# Designing a minibinder against regulatory protein RecX

The target is regulatory protein RecX from Halanaerobiaceae.

Target sequence: MKKRLLPVRKNLDDCLQSAKDDAFNLLSYRERSENELKKRLLRKGHKRAIINQVIARLKDLDYLNDKRFAEMWIRDRIANKPRGRYYLKKELKNKGVKPAVIASVLNKLLTDGNEKEMAEKLANKWIKSHSIDKYHEAEYFLRLKRYLRNKGFSFDLVNIVVSKIEENQ

Starting binder sequence: DEREKELEERARDFFEFFAAAFARFIKESKSGDPKGAKNAFNYFILNFRRFVRALREYLRSRRQ

Folding the sequences together gives this model.
């Protein structure tokens, strides 16, 4: 919501409650990182000092937890939107999650096996939507490798996945 | 006392969050998205449990 014109704000308790109400509404949809919630409350027009107090309260109540947020994010990506570890790391960094937390959660939830499965799933989906031209077969598989690299998979994993697909042609 | 009042405030905050989660679930249940409704229901149940725990802690503090 854009900042709207309002009369002079009420006492401190009213400002805190207004920011808490907005935070509870945002958190009712899903887990959020501390940084994301702070940005959303700033955009709604709350003062930084009020936001900091609300954030501290929500952390105390365990309604904000960046590790829990990162776990939810990665589980959702594994289930619904396959991405490689480099893409996932970038997304969580952009959400303000600290590097140590990102590494811990990725190591816990993203195995080499399930990352390979995600790459294979995306590759097969891409192949079903892209016709192979037998006169440009090398270019076709280079495009597939680029696609998978853009989804955040390592060079080594992409080469393994695509080479297996080429062999089965 | 100060601890009893803090525990009451915590229970009130958990209730408000539970109420927001419930309102979201009702909205999702009407949307025709079964996955969204299931996710919202699970989140609502989680927050109900948090509220009940906070309420029990507050009530225990009053017996002291």

All structures and effects on binding described here are computed predictions, not experimental measurements.

## 1. Asp13 to Met

The binder's Asp13, on helix 1, forms salt bridges with the target's Lys20 and Arg57 and rests against Leu61. Methionine here is predicted to diminish binding. No reliable pose emerges, probably because a neutral side chain cannot pair with those two positive charges.

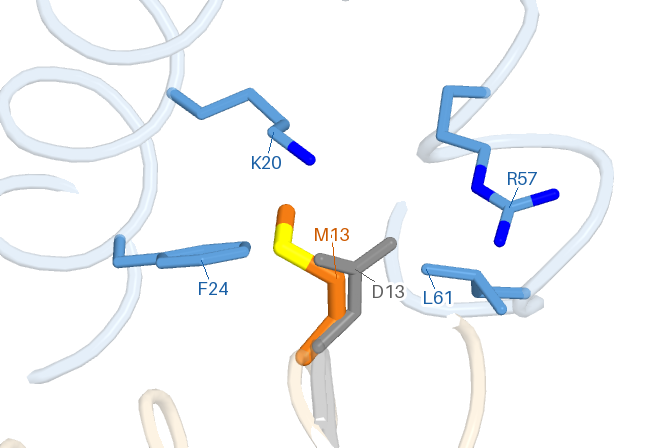
Asp13 to Met, with the old side chain gray, the new one orange, and target Lys20, Phe24, Arg57 and Leu61 blue. Only one of the repeated predictions is pictured each time, with dashes for its possible hydrogen bonds; the text counts only contacts that most of the models share.

## 2. Asp13 to Val, Phe17 to Thr, Arg50 to Gln

Besides the salt-bridging Asp13, this variant replaces Phe17, which lies against target Phe24, Leu27 and Tyr63, and Arg50, which meets target Tyr63 and the Asp62 backbone. Predicted binding diminishes sharply, and the binder has no convincing placement. Lost charge pairing and hydrophobic contact could both contribute.

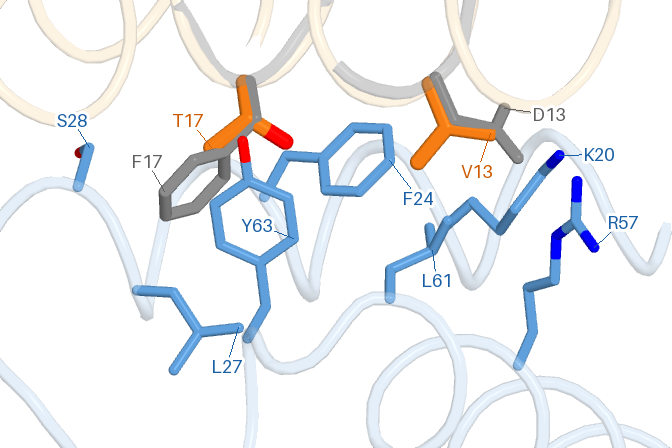
Phe17 to Thr and Asp13 to Val near target Lys20, Phe24, Arg57 and Tyr63.

## 3. Phe17 to Ile

Only the binder's ring against target Phe24, Leu27 and Tyr63 changes here. The substitution is predicted to diminish binding, so the starting design stays. The pose becomes uncertain; in this background, isoleucine may cover too little of the hydrophobic patch.

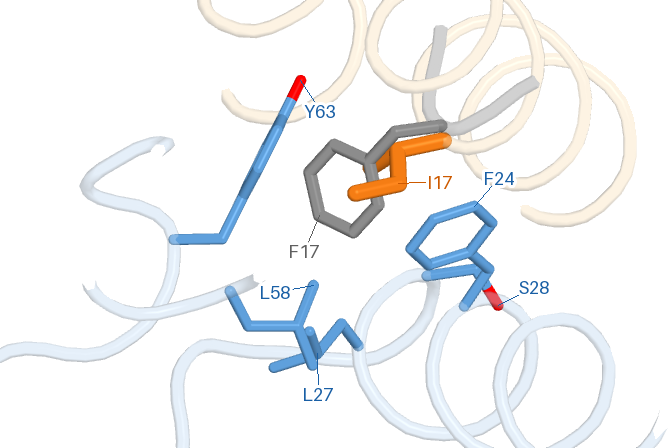
Phe17 to Ile beside target Phe24, Leu27 and Tyr63.

## 4. Ala21 to Phe, Tyr43 to Arg, Phe44 to Ser

The binder's Ala21 grazes target Ser28. On helix 2, Tyr43 touches target Leu27 and Ser28 and hydrogen-bonds to the Leu27 backbone, while binder Phe44 makes no lasting contact.

Together the substitutions are predicted to boost binding, and all three are carried forward. Phe21 presses against target Ser28, binder Phe17 now reaches target Leu58, and neither Arg43 nor Ser44 holds a steady contact. The new ring plausibly fills spare room, though its contribution is not isolated.

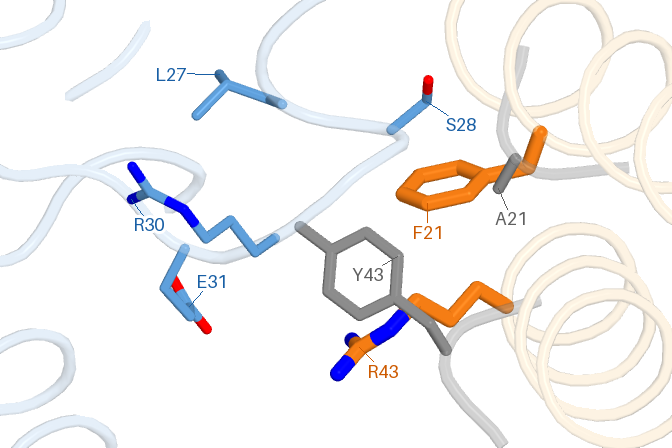
Tyr43 to Arg and Ala21 to Phe near target Leu27, Ser28, Arg30 and Glu31.

## 5. Phe17 to Trp

In the best design so far, Phe17 nestles among target Phe24, Leu27, Leu58 and Tyr63. With tryptophan, binding is predicted to diminish. The indole touches the same residues, but binder Asp13 loses its salt bridge to target Lys20, and binder Glu16 leaves target Phe24. The extra bulk may displace its neighbours.

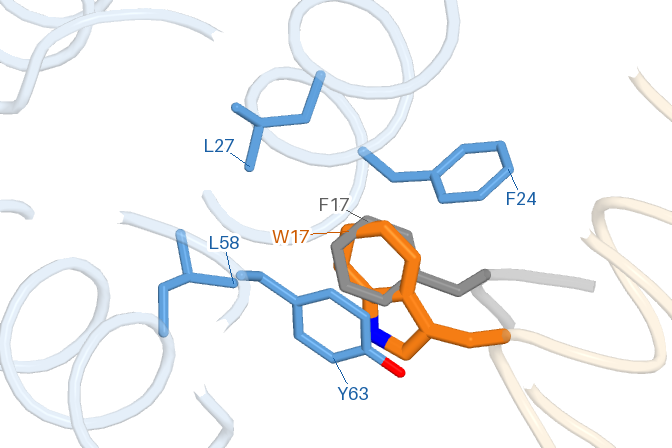
Phe17 to Trp among target Phe24, Leu27, Leu58 and Tyr63.

## 6. Phe17 to His

The same binder phenylalanine, on its hydrophobic patch, becomes histidine. This too is predicted to diminish binding. The binder docks differently, with His17 against target Ser28, suggesting that a polar ring suits the patch poorly.

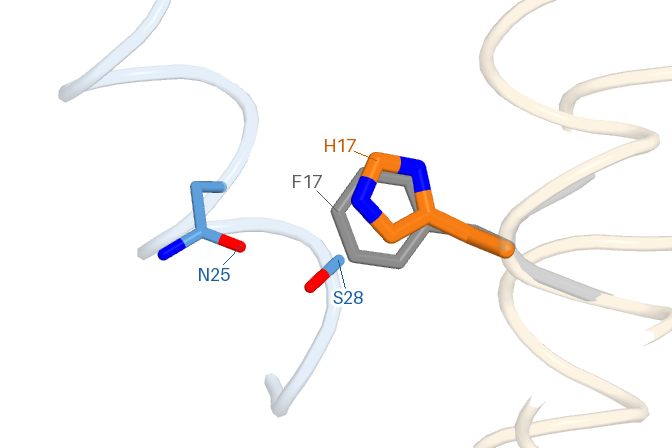
Phe17 to His near target Asn25 and Ser28, with the old binder laid onto the new pose.

## 7. Glu6 to Arg, Glu9 to Gln, Glu16 to Lys

The binder's Glu6 and Glu9 pair with target Arg57 and Lys20 respectively, and its Glu16 leans on target Phe24 near Asp21. The combination is predicted to diminish binding greatly and yields no dependable pose. Replacing three acids while adding positive charge probably sets helix 1 against the target's basic residues.

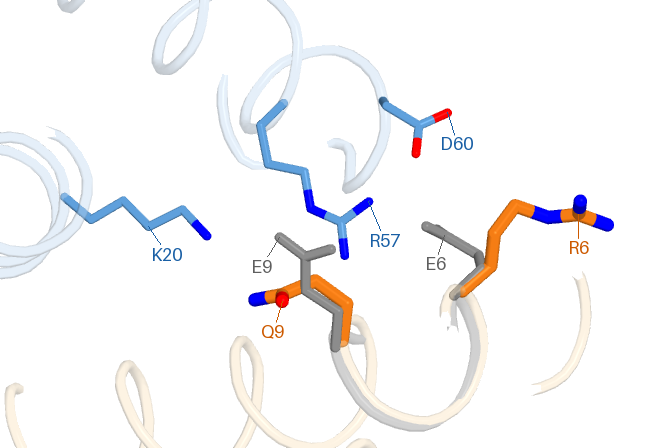
Glu6 to Arg and Glu9 to Gln near target Lys20, Arg57 and Asp60.

## 8. Glu9 to Arg, Arg10 to Glu, Phe14 to Ala

Binder Glu9 pairs with target Lys20, while binder Arg10 and Phe14 cover target Leu61, the ring also reaching Tyr63. Modelled binding diminishes steeply, leaving no trustworthy complex. The reversed charges may be repelled, and alanine likely leaves hydrophobic surface uncovered.

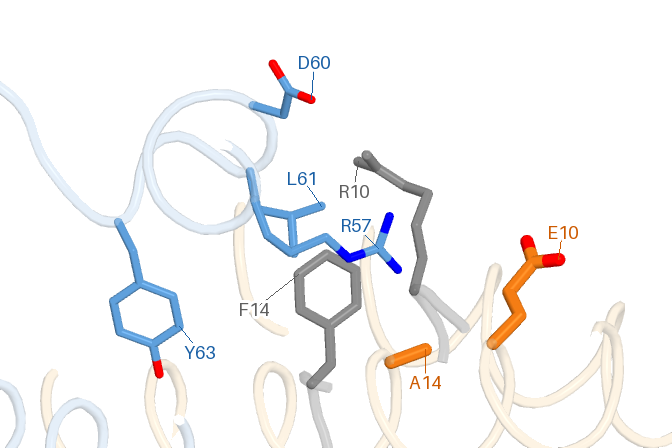
Phe14 to Ala and Arg10 to Glu near target Arg57, Asp60, Leu61 and Tyr63.

## 9. Glu9 to Asn, Asp13 to Asn

Both binder acids contact the target's Lys20 and Arg57. Turning them into amides is predicted to diminish binding severely, and the docking is unresolved. Since asparagine nearly matches aspartate in shape, the missing charge is the likely cause.

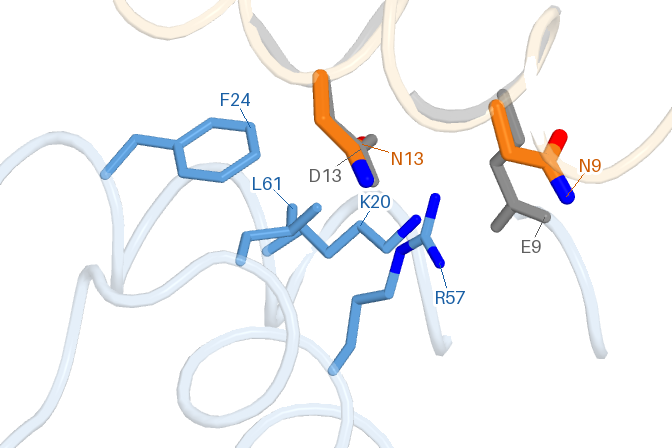
Asp13 to Asn and Glu9 to Asn near target Lys20, Phe24, Arg57 and Leu61.

## 10. Arg10 to Gln, Phe14 to Ala

These binder residues share target Leu61, and Phe14 also meets target Tyr63. Again predicted binding is greatly diminished, with no reliable pose. No charge is reversed this time, which points toward lost packing, although Phe14 is never changed alone.

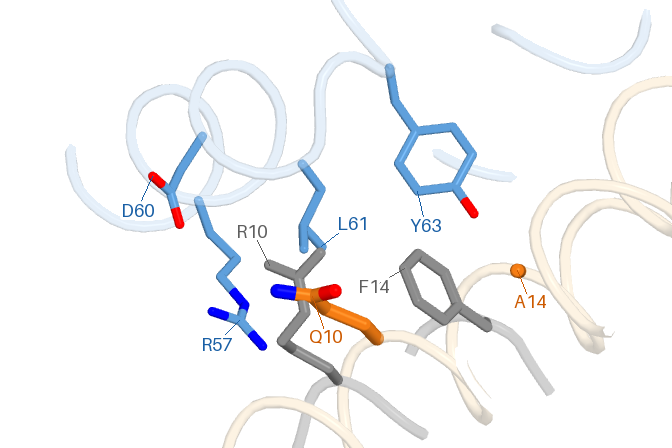
Arg10 to Gln and Phe14 to Ala beside target Asp60, Leu61 and Tyr63.

## 11. Phe17 to Ile, Lys27 to Gln

The binder's Phe17 contacts target Phe24, Leu27, Leu58 and Tyr63, whereas its Lys27 only brushes target Tyr29. The pair is predicted to boost binding, and this variant becomes the best design so far.

Ile17 keeps target Phe24 and Tyr63, and Gln27 remains marginal, so the contacts do not explain the gain. Isoleucine was unfavourable in variant 3. The binder's Phe21, one turn away, may now compensate for the smaller side chain, or Gln27 may contribute.

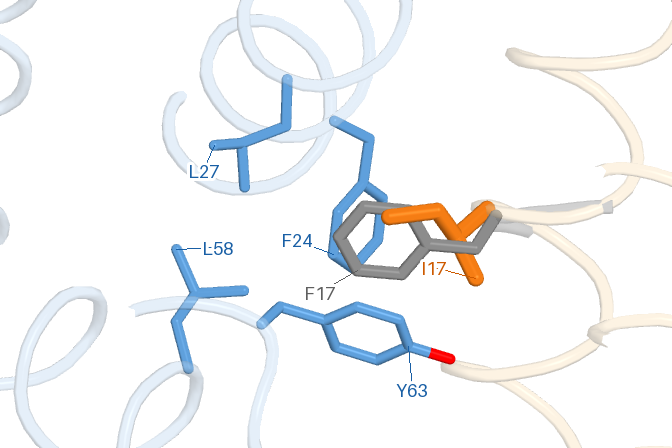
Phe17 to Ile among target Phe24, Leu27, Leu58 and Tyr63.

## 12. Asn47 to Ala

Asn47, on the binder's helix 2, lies against target Tyr63 and hydrogen-bonds to it. Alanine is predicted to boost binding strongly and is kept.

Ala47 scarcely reaches the tyrosine, and binder Arg50 also loses its hydrogen bond to it. However, binder Phe21 now meets target Leu27 and Tyr63, and binder Arg10 pairs with target Asp60. Removing the amide probably lets the hydrophobic surfaces fit more closely, outweighing the lost hydrogen bonds.

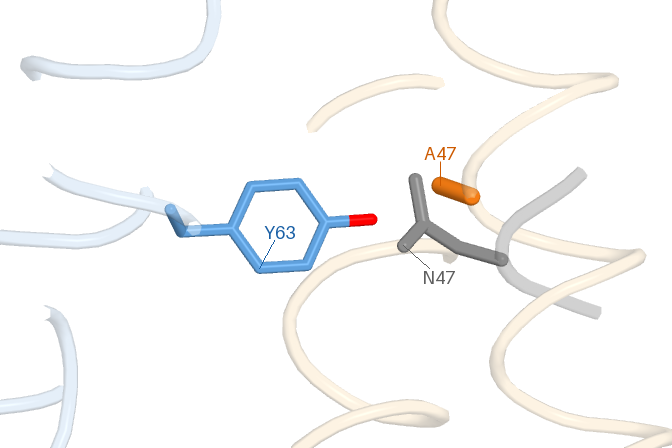
Asn47 to Ala beside target Tyr63.

## 13. Arg10 to Gln, Phe21 to Pro

Binder Arg10 engages target Asp60 and Leu61, and binder Phe21 spans target Leu27, Ser28 and Tyr63. Replacing both is predicted to diminish binding drastically. The pose shifts, and neither new residue keeps a contact. Beyond the lost ring and salt bridge, proline probably distorts helix 1.

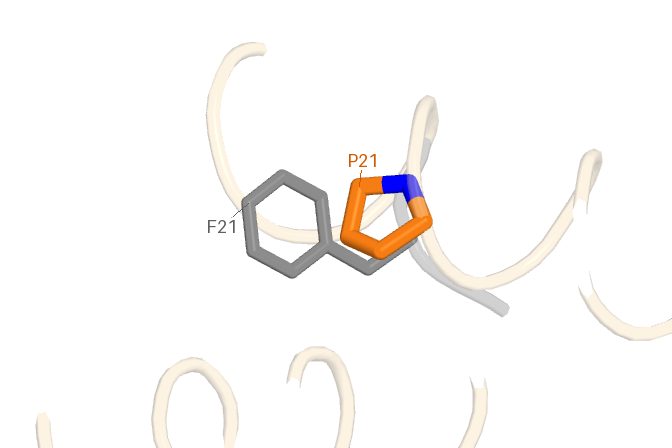
Phe21 to Pro in the new pose, with no target residue near enough to draw.

## 14. Arg10 to Lys, Asp13 to Glu, Arg24 to Pro

The binder's Arg10 and Asp13 form salt bridges to the target, while its Arg24 lies along target Ser28 and Tyr29, hydrogen-bonding to the latter. Computed binding diminishes sharply, without a credible pose. Proline within the helix is the main suspect, but the other substitutions alter reach even as they preserve charge.

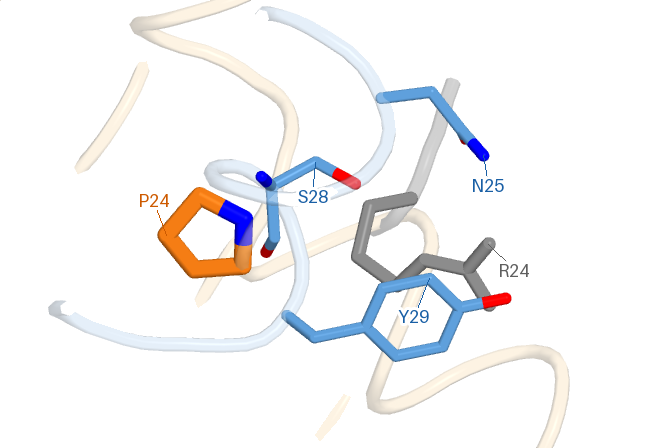
Arg24 to Pro near target Asn25, Ser28 and Tyr29.

## 15. Glu9 to Asp, Ile17 to Glu, Phe21 to Ile

Binder Glu9 now just skims target Arg57, while binder Ile17 and Phe21 cover the patch around target Tyr63. This variant is predicted to diminish binding. The binder settles elsewhere with all three new residues disengaged, perhaps because burying a carboxylate at position 17 is costly.

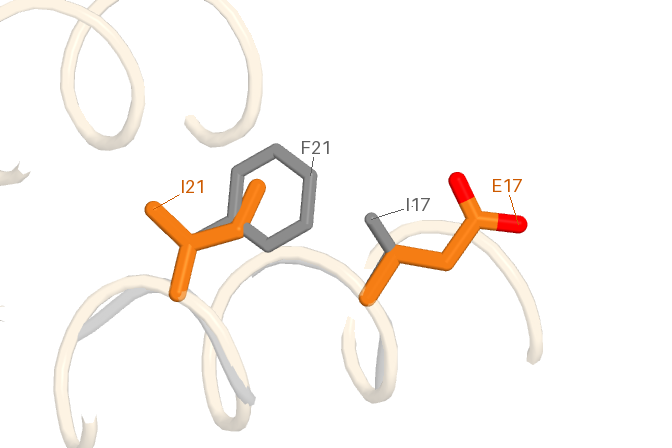
Phe21 to Ile and Ile17 to Glu in the new pose, with no target residue near enough to draw.

## 16. Glu16 to Leu, Phe21 to His, Ala47 to Asn

Binder Glu16 hydrogen-bonds to target Gln17 and touches Phe24. Binder Phe21 covers target Leu27, Ser28 and Tyr63, the last of which binder Ala47 grazes. The substitutions are predicted to diminish binding greatly, and no clear pose remains. Two more polar side chains beside the tyrosine may undo the close packing.

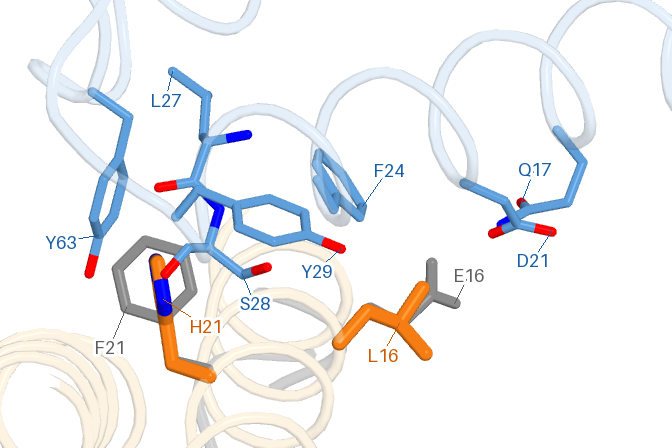
Phe21 to His and Glu16 to Leu near target Gln17, Phe24, Leu27 and Tyr63.

## 17. Glu9 to Ala, Arg50 to Gln

The binder's Glu9 hardly reaches target Arg57, and its Arg50 rests on target Tyr63 while hydrogen-bonding to the Asp62 backbone. Predicted binding is essentially unchanged, and neither substitution is kept. Ala9 stays peripheral, while Gln50 lies against the tyrosine and hydrogen-bonds to it. Neither charge seems essential in this background.

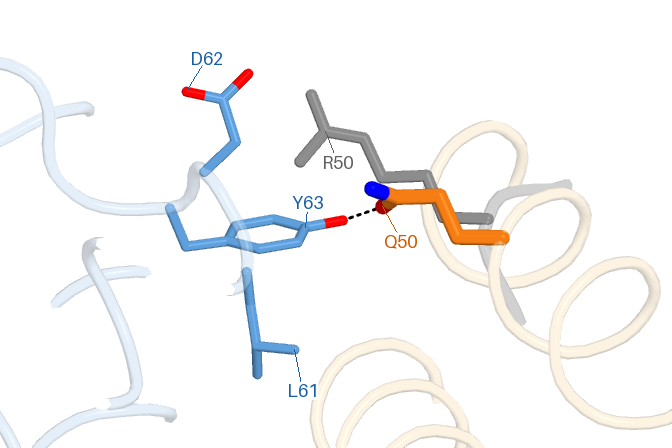
Arg50 to Gln beside target Leu61, Asp62 and Tyr63.

## What RecX wants from a binder

The best design overall is variant 12, predicted to bind far better than the start. It carries Phe17 to Ile, Ala21 to Phe, Lys27 to Gln, Tyr43 to Arg, Phe44 to Ser and Asn47 to Ala.

Final binder sequence: DEREKELEERARDFFEIFAAFFARFIQESKSGDPKGAKNAFNRSILAFRRFVRALREYLRSRRQ

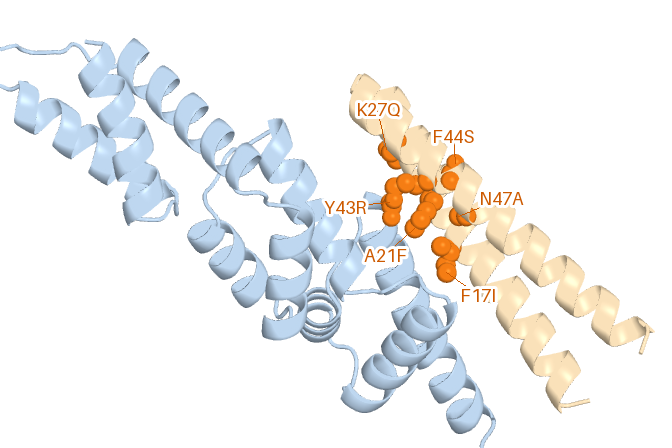
The final complex, with the target pale blue, the binder pale orange and the substituted side chains as orange spheres.

The predictions favour a hydrophobic stripe on helix 1, with binder Phe14, Ile17, Ala20 and Phe21 covering target Phe24, Leu27, Leu61 and Tyr63. The preferred size at position 17 appears to depend on its neighbours, and at position 47 a small alanine is favoured over a hydrogen-bonding asparagine.

Beside the stripe, they favour complementary charges: acids at binder positions 6 and especially 13 for the target's Arg57 and Lys20, and arginine at 10 for its Asp60. Binder Arg24, Arg43 and Arg50 add hydrogen bonds in the final model, although positions 9 and 50 tolerate neutral replacements.

The predictions argue against neutralizing Asp13, stripping the rings from binder positions 14 and 21, placing tryptophan at 17 or polar residues in the stripe, and introducing proline into helix 1. Several of these cautions rest on combined substitutions.